Designing a nanobody against lactoylglutathione lyase

The target is lactoylglutathione lyase, or glyoxalase I, an enzyme that helps detoxify methylglyoxal. The site is a stretch of β-sheet with neighbouring loops and helical turns, mixing hydrophobic and polar side chains. The binder is a 122-residue nanobody. Every structure and outcome described here comes from computational prediction, and none from measurement.

Target sequence: MAEPQPATGLTDEVALSCCSDPDPSTKDFLLQQTMLRIKDPKKSLDFYTRVLGMTLIQKLDFPTMNFSLYFLAYEDKNDFPKDKNEKMAWVFSRKATLELTHNWGTENDETQSYHNGNSDPRGFGHIGIAVPDVYGACKRFEELGVKFVKKPDDGKMKGLAFIQDPDGYWIEILNPNKIAATISS

Starting nanobody: QVQLVESGGGLVQAGASLRLSCAASGSGVSVSNYVNGWYRQAPGKQRELVAAISAGSNFTNYADSVKGRFTISRDRAKNMVYLQMNSLKPEDTAVYYCNFAEPVSLVAIESWGQGTQVTVSS

Co-folded model of the target and the binder:
Amino acid sequence: MAEPQPATGLTDEVALSCCSDPDPSTKDFLLQQTMLRIKDPKKSLDFYTRVLGMTLIQKLDFPTMNFSLYFLAYEDKNDFPKDKNEKMAWVFSRKATLELTHNWGTENDETQSYHNGNSDPRGFGHIGIAVPDVYGACKRFEELGVKFVKKPDDGKMKGLAFIQDPDGYWIEILNPNKIAATISS
Amino acid sequence: QVQLVESGGGLVQAGASLRLSCAASGSGVSVSNYVNGWYRQAPGKQRELVAAISAGSNFTNYADSVKGRFTISRDRAKNMVYLQMNSLKPEDTAVYYCNFAEPVSLVAIESWGQGTQVTVSS
């Protein structure tokens, strides 16, 4: 006697049936940015450039509204266009940029902080950084005093880590070559 | 959605004081989550910033023409933003607008009040 079992989540077939082929009008779309609000840009810029090796590709100030934007990406500063208008188009053509929003004055309020999405009410989870060697990267992060949510050997998911930036946002550290091999086994 | 209603405008003589109020309402609205601003527009002129308070802090900035005379403030408990206008001059005559802005990238998502008239006679 064979009894059909309801899936606790979607089957692969049902999940695929919920997807459509992309409309041709979307062929040149890209995921351009993720924005995080930050308390103190001195701490955040130090972390994302010195610890994570990103480059500050654009800073924009809006003094009438008392805020600044900082765009970070894995890019080479030698590739920046020299013309200001060309640089702006270049910046917003980069894939996977991180936009940090600083509302002026938050750094001076010891009681102010931003919610990271990983406690109630839940929402945003984390960004991910792919690295060639999770254990090597995380050893360096420990030496630099970086806060961990999960070290690479903690729990059941060996070789994957979660760290926090200065505002407490979660960052997944992963090796794509190890994850792909694990999934296919 | 934030709804803003200004009050406190009127006709006054030069040298007098007025206090403008901006009442904010809407589901889950807190004035401190926005840049709170006062703008003004005189006849035939473009709307200009008068004063602003940062989102998430008490950092303020003022137009040069009003520094030392005007003070922006807010009251979180009452969801109110104020503009105290002292030593008023005829050139302060304008419609004054309350503005809340949420900076989200190169732009801010803004809400505006209907405006309140301030007229300063010499």

Numbering runs sequentially along each chain and follows no antibody scheme. In the starting model, the nanobody's CDR2 lies against target N66 and the N103–T106 segment, while CDR3 reaches target R37, M65, F67, F92 and E99. All mutations are in the nanobody. Each trial is compared with the reference, the best design up to that point.

Trial 1. V35I/F59V/S105E changes all three CDRs. V35 in CDR1 rests on target M65, F59 in CDR2 lies against target N66 and W104, and S105 in CDR3 hydrogen-bonds to target E99. The variant ranks far lower, and no reliable complex is predicted. A glutamate beside target E99 could be repelled, and valine covers less surface than phenylalanine, but the effects cannot be separated.

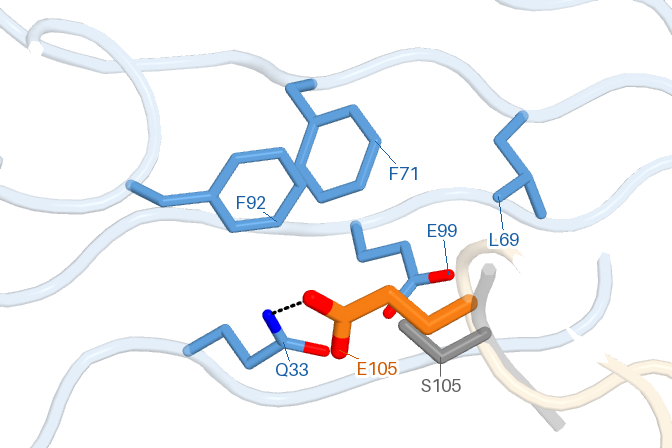
S105E near target Q33, F92 and E99, with the old side chain in gray, the new one in orange and target residues in blue. The close-ups each come from a single predicted structure, whose polar contacts are dashed; a bond that most other predictions lack is treated as absent in the text.

Trial 2. A52R/N61S alters CDR2, where A52 only grazes target T64 and N66, and N61 hydrogen-bonds to that same N66. Predicted binding is much weaker, with no dependable pose. Arginine may be too long for the space by this target loop, and serine may fall short of the asparagine's partner.

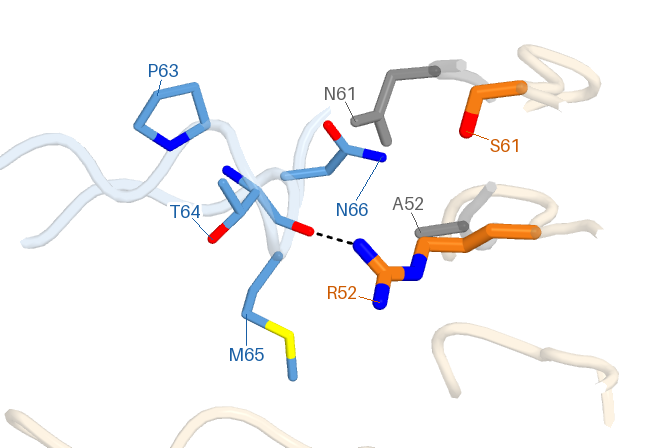
A52R/N61S beside target P63, T64, M65 and N66.

Trial 3. S54G removes a CDR2 side chain at a position that hydrogen-bonds to target N66 and the backbone of target W104. The design ranks lower, and its placement is uncertain. Glycine leaves nothing to fill the space between these residues and may make the loop more flexible.

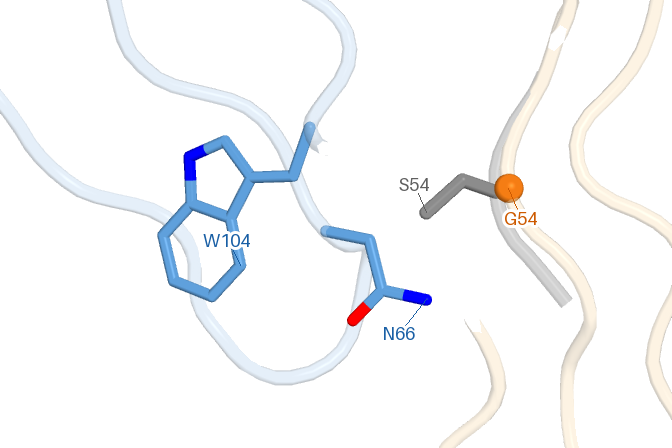
S54G between target N66 and W104.

Trial 4. F59W/N61M/P103F replaces the CDR2 phenylalanine on target N66 and W104, the asparagine bonded to target N66, and the CDR3 proline lying on target F67. This variant is expected to be a much weaker binder, and it finds no convincing pose. The larger rings may not fit, methionine cannot reproduce the amide's hydrogen bond, and losing proline may loosen CDR3. Any of these could contribute.

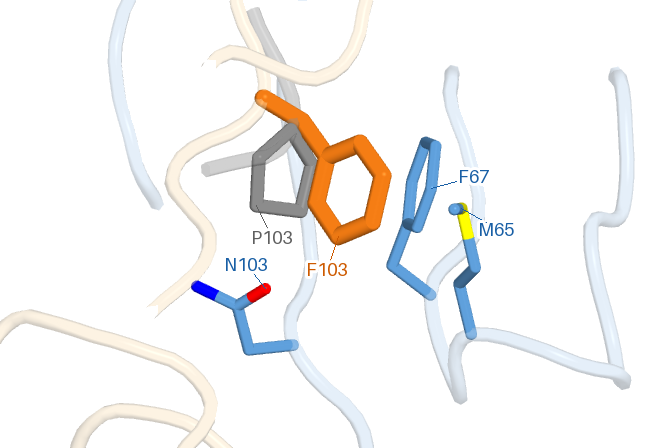
P103F near target M65, F67 and N103.

Trial 5. V35I/A55R enlarges V35, which touches target M65, and CDR2 residue A55, which sits against target N103. It ranks far below the reference, without a trustworthy model of the complex. Crowding is plausible at either position. V35I also appeared in trial 1, but with other mutations both times, so its own effect is unknown.

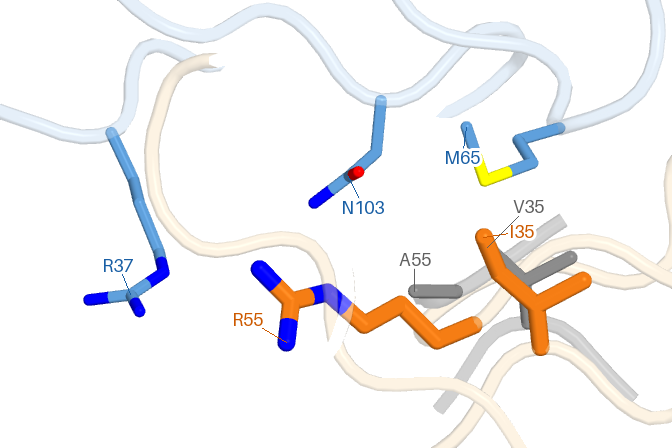
V35I/A55R with target R37, M65 and N103.

Trial 6. L106F/A108L adds hydrophobic bulk to CDR3, where L106 contacts target F92 and A108 contacts target M65. Predicted binding falls sharply, and the binding mode is unresolved. Greasy side chains suit this surface chemically, so shape is the likelier problem: one or both may be too large.

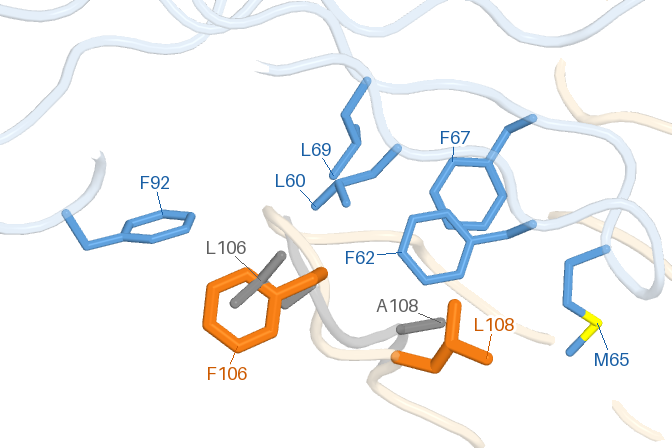
L106F/A108L among target L60, F62, M65, F67, L69 and F92.

Trial 7. S54E puts a long, acidic side chain in place of the serine bonded to target N66 and the W104 backbone. The variant ranks far lower and has no reliable pose. Because this mutation is alone, the loss belongs to it. The gap is probably too tight for glutamate, whose charge would also be costly to bury.

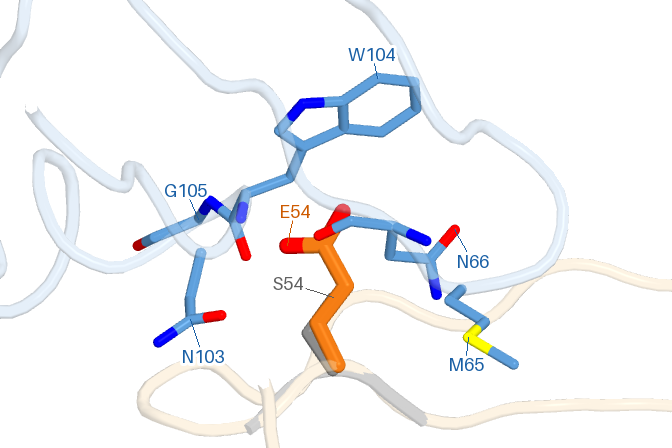
S54E laid onto the earlier design's pose, near target N66, N103 and W104.

Trial 8. F59Y/P103Y/L106M changes three packing residues: F59 on target N66 and W104, P103 on target F67, and L106 on target F92. A much weaker binder is expected, and the prediction settles on no clear arrangement. As in trial 4, an aromatic ring replaces the proline, which hints that this spot needs something compact. However, F59 changes in both trials too.

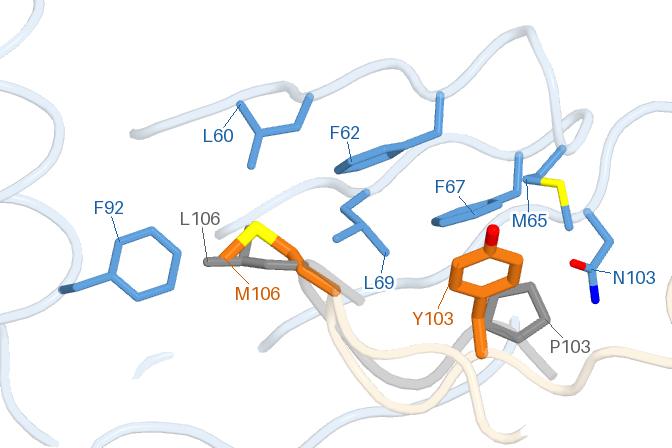
P103Y/L106M near target F62, M65, F67 and F92.

Trial 9. S replaces F in F59S, removing the ring that lies across target N66 and W104. Predicted binding is far weaker, with no credible complex. This single mutation suggests that the ring's broad packing surface matters, since a small hydroxyl side chain cannot cover the same area.

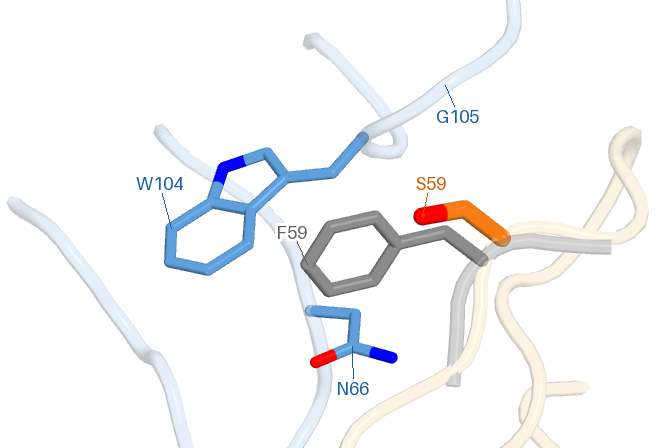
F59S beside target N66, W104 and G105.

Trial 10. S54A takes the hydroxyl off the serine that hydrogen-bonds to target N66 and the W104 backbone. The design ranks higher and becomes the reference. A54 now packs against target N66, and the serine's hydrogen bonds are gone, so they appear dispensable. Taken with glycine and glutamate, this suggests a small space that a methyl group fills well without burying a polar group.

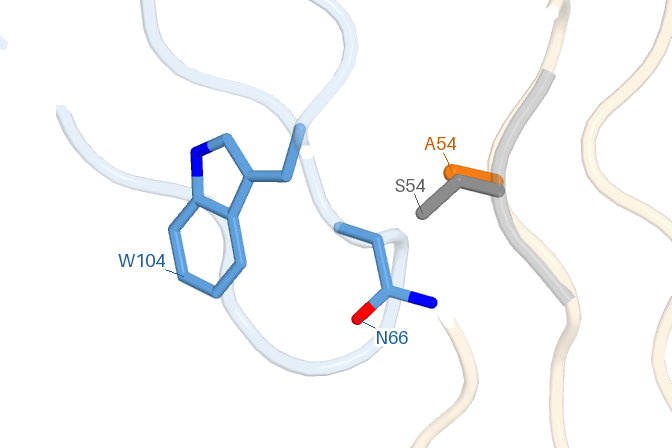
S54A between target N66 and W104.

Trial 11. T60L/S105K changes CDR2 residue T60, in marginal contact with target N66, and S105, hydrogen-bonded to target E99. It ranks far below the reference, which now carries A54, and its pose is unreliable. Lysine might seem a natural partner for target E99, but that residue is flanked by target L69, F71 and F92, where a long charged chain may fit poorly. T60L could also be responsible.

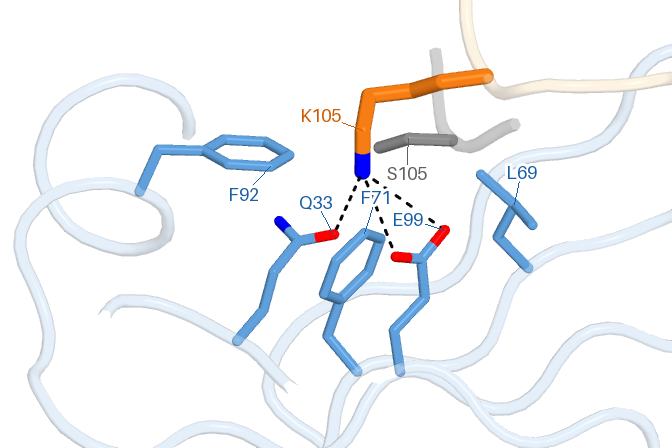
S105K near target L69, F71, F92 and E99.

Trial 12. G56S/S105R gives a side chain to CDR2 residue G56, which brushes target T106 and Q112, and again replaces the serine bonded to target E99. Predicted binding is much weaker, and no well-defined complex emerges. Designs with either charge at nanobody position 105 have now lost ground, which points more to size or burial than to sign, although none tests that position alone.

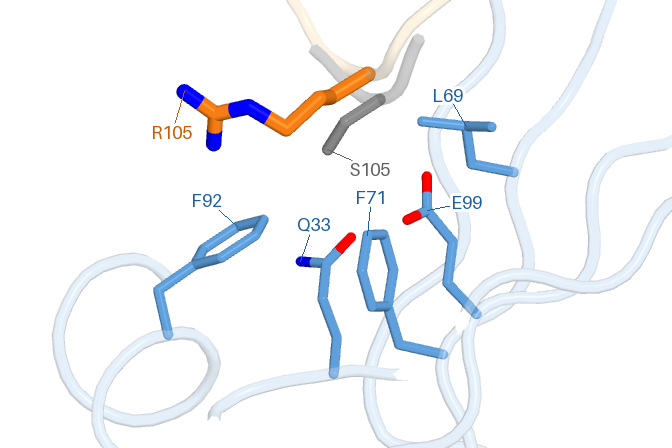
S105R near target Q33, F71, F92 and E99.

Trial 13. V35D/A54P/A55L replaces V35 on target M65, A54 on target N66, and A55, which in this reference only skims target N103 and T106. The result ranks far lower, with no secure placement. Aspartate is a poor neighbour for methionine, proline may distort CDR2, and leucine may crowd the adjacent target residues.

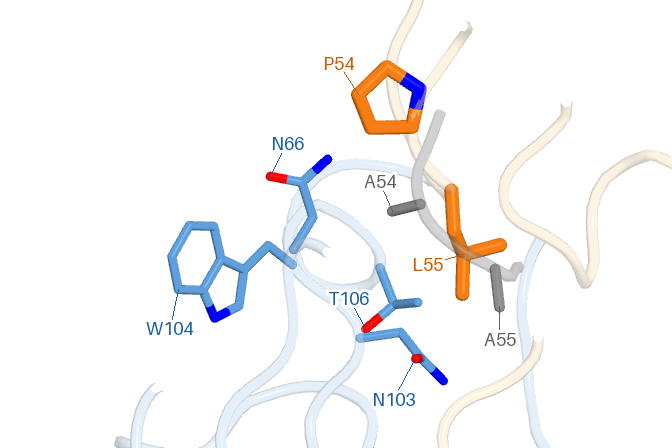
A54P/A55L near target N66, N103, W104 and T106.

Trial 14. G56N/A108P changes the glycine at the edge of target T106 and Q112 and the alanine resting on target M65. This design is expected to be a stronger binder, and both mutations pass into the reference. N56 hydrogen-bonds to target N103 and Y114 and packs against the tyrosine. P108 keeps the contact with target M65, adds target F67, and may stiffen CDR3. Meanwhile, nanobody N61 and S105 lose their hydrogen bonds to target N66 and E99, and nanobody E102 loses its salt bridge to target R37. The new contacts apparently outweigh these losses, though neither mutation can be credited alone.

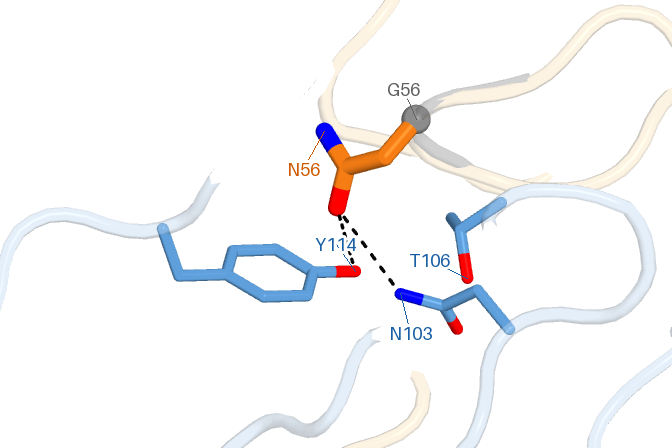
G56N with target N103, T106 and Y114.

Trial 15. A52V/S57H/S105R alters A52, which grazes target T64 and N66, and S105, now only loosely touching target F67, L69 and E99. It also replaces CDR2 residue S57, which hydrogen-bonds to the target W104 backbone and lies against target G105 and T106. Predicted binding drops steeply, and the pose is undetermined. Every replacement is larger than the original, and histidine may be unable to approach the target backbone as serine does.

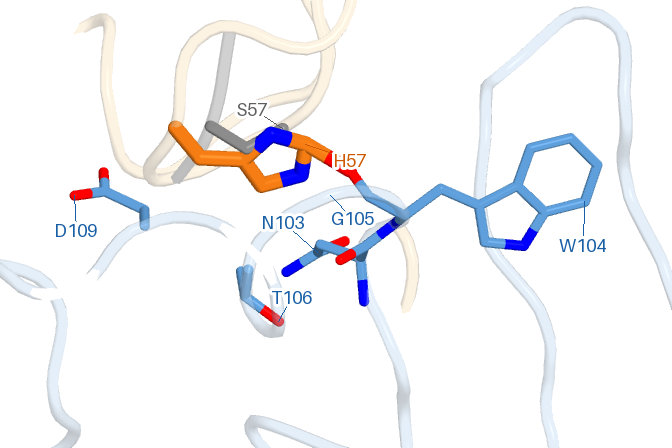
S57H beside target W104, G105, T106 and D109.

Trial 16. V35A/I53T/L106V trims V35 on target M65, CDR2 residue I53, which barely reaches target N66, and L106 on target F92. The variant ranks higher, and all three mutations are kept. A35 still touches target M65, the backbone of T53 hydrogen-bonds to target N66, and V106 packs against target L60 and F71 as well as F92. Nanobody P108 gains target F62, while A54 no longer packs on target N66. Smaller side chains may let the loops settle more closely, but their separate contributions are unknown.

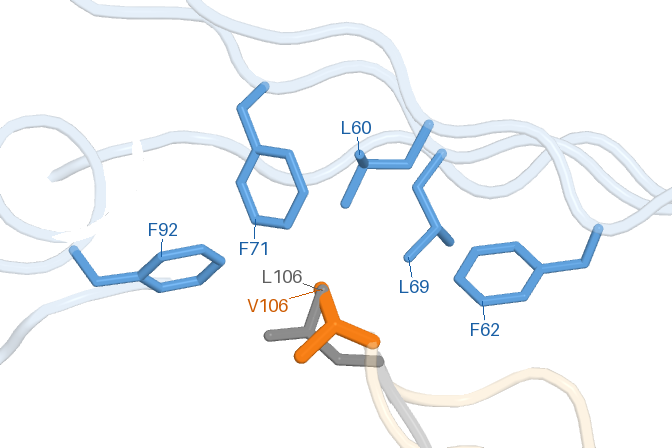
L106V among target L60, F62, L69, F71 and F92.

The design from trial 16 is the best overall. It carries V35A/I53T/S54A/G56N/L106V/A108P, ranks far higher than the start, and has a confidently predicted interface. In its model, nanobody N61 again hydrogen-bonds to target N66, and nanobody V104 packs on target M35.

Final nanobody: QVQLVESGGGLVQAGASLRLSCAASGSGVSVSNYANGWYRQAPGKQRELVAATAANSNFTNYADSVKGRFTISRDRAKNMVYLQMNSLKPEDTAVYYCNFAEPVSVVPIESWGQGTQVTVSS

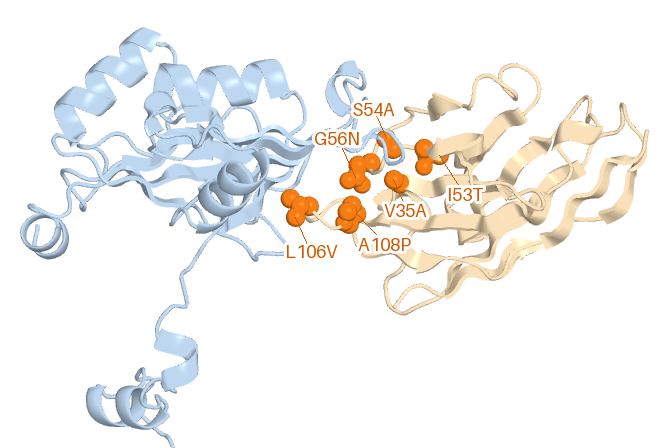
The whole final complex, with the target in pale blue, the nanobody in pale orange and side chains that differ from the start as orange spheres.

The predictions favor compact hydrophobic side chains over the target's nonpolar patch. In CDR3, V106 meets target L60, F71 and F92, P108 meets target F62, M65 and F67, and P103 lies on target F67. Nanobody A35, A101 and E110 also pack around target M65, and framework residue L49 rests on target T64.

Along the polar edge, they favor a phenylalanine at nanobody position 59 against target N66 and W104, and alanine at position 54. Short, neutral hydrogen-bonding groups complete this side: N56 to target N103, S57 to the target W104 backbone, and N61 and the T53 backbone to target N66. Pairing with target R37 or E99 appears unnecessary.

The clearest things to avoid are glycine or glutamate at nanobody position 54 and serine in place of F59, each tested alone. The predictions also disfavor long charged residues at position 105 and extra bulk at positions 35, 52, 55, 57, 103 and 106, though that evidence comes only from combined mutations.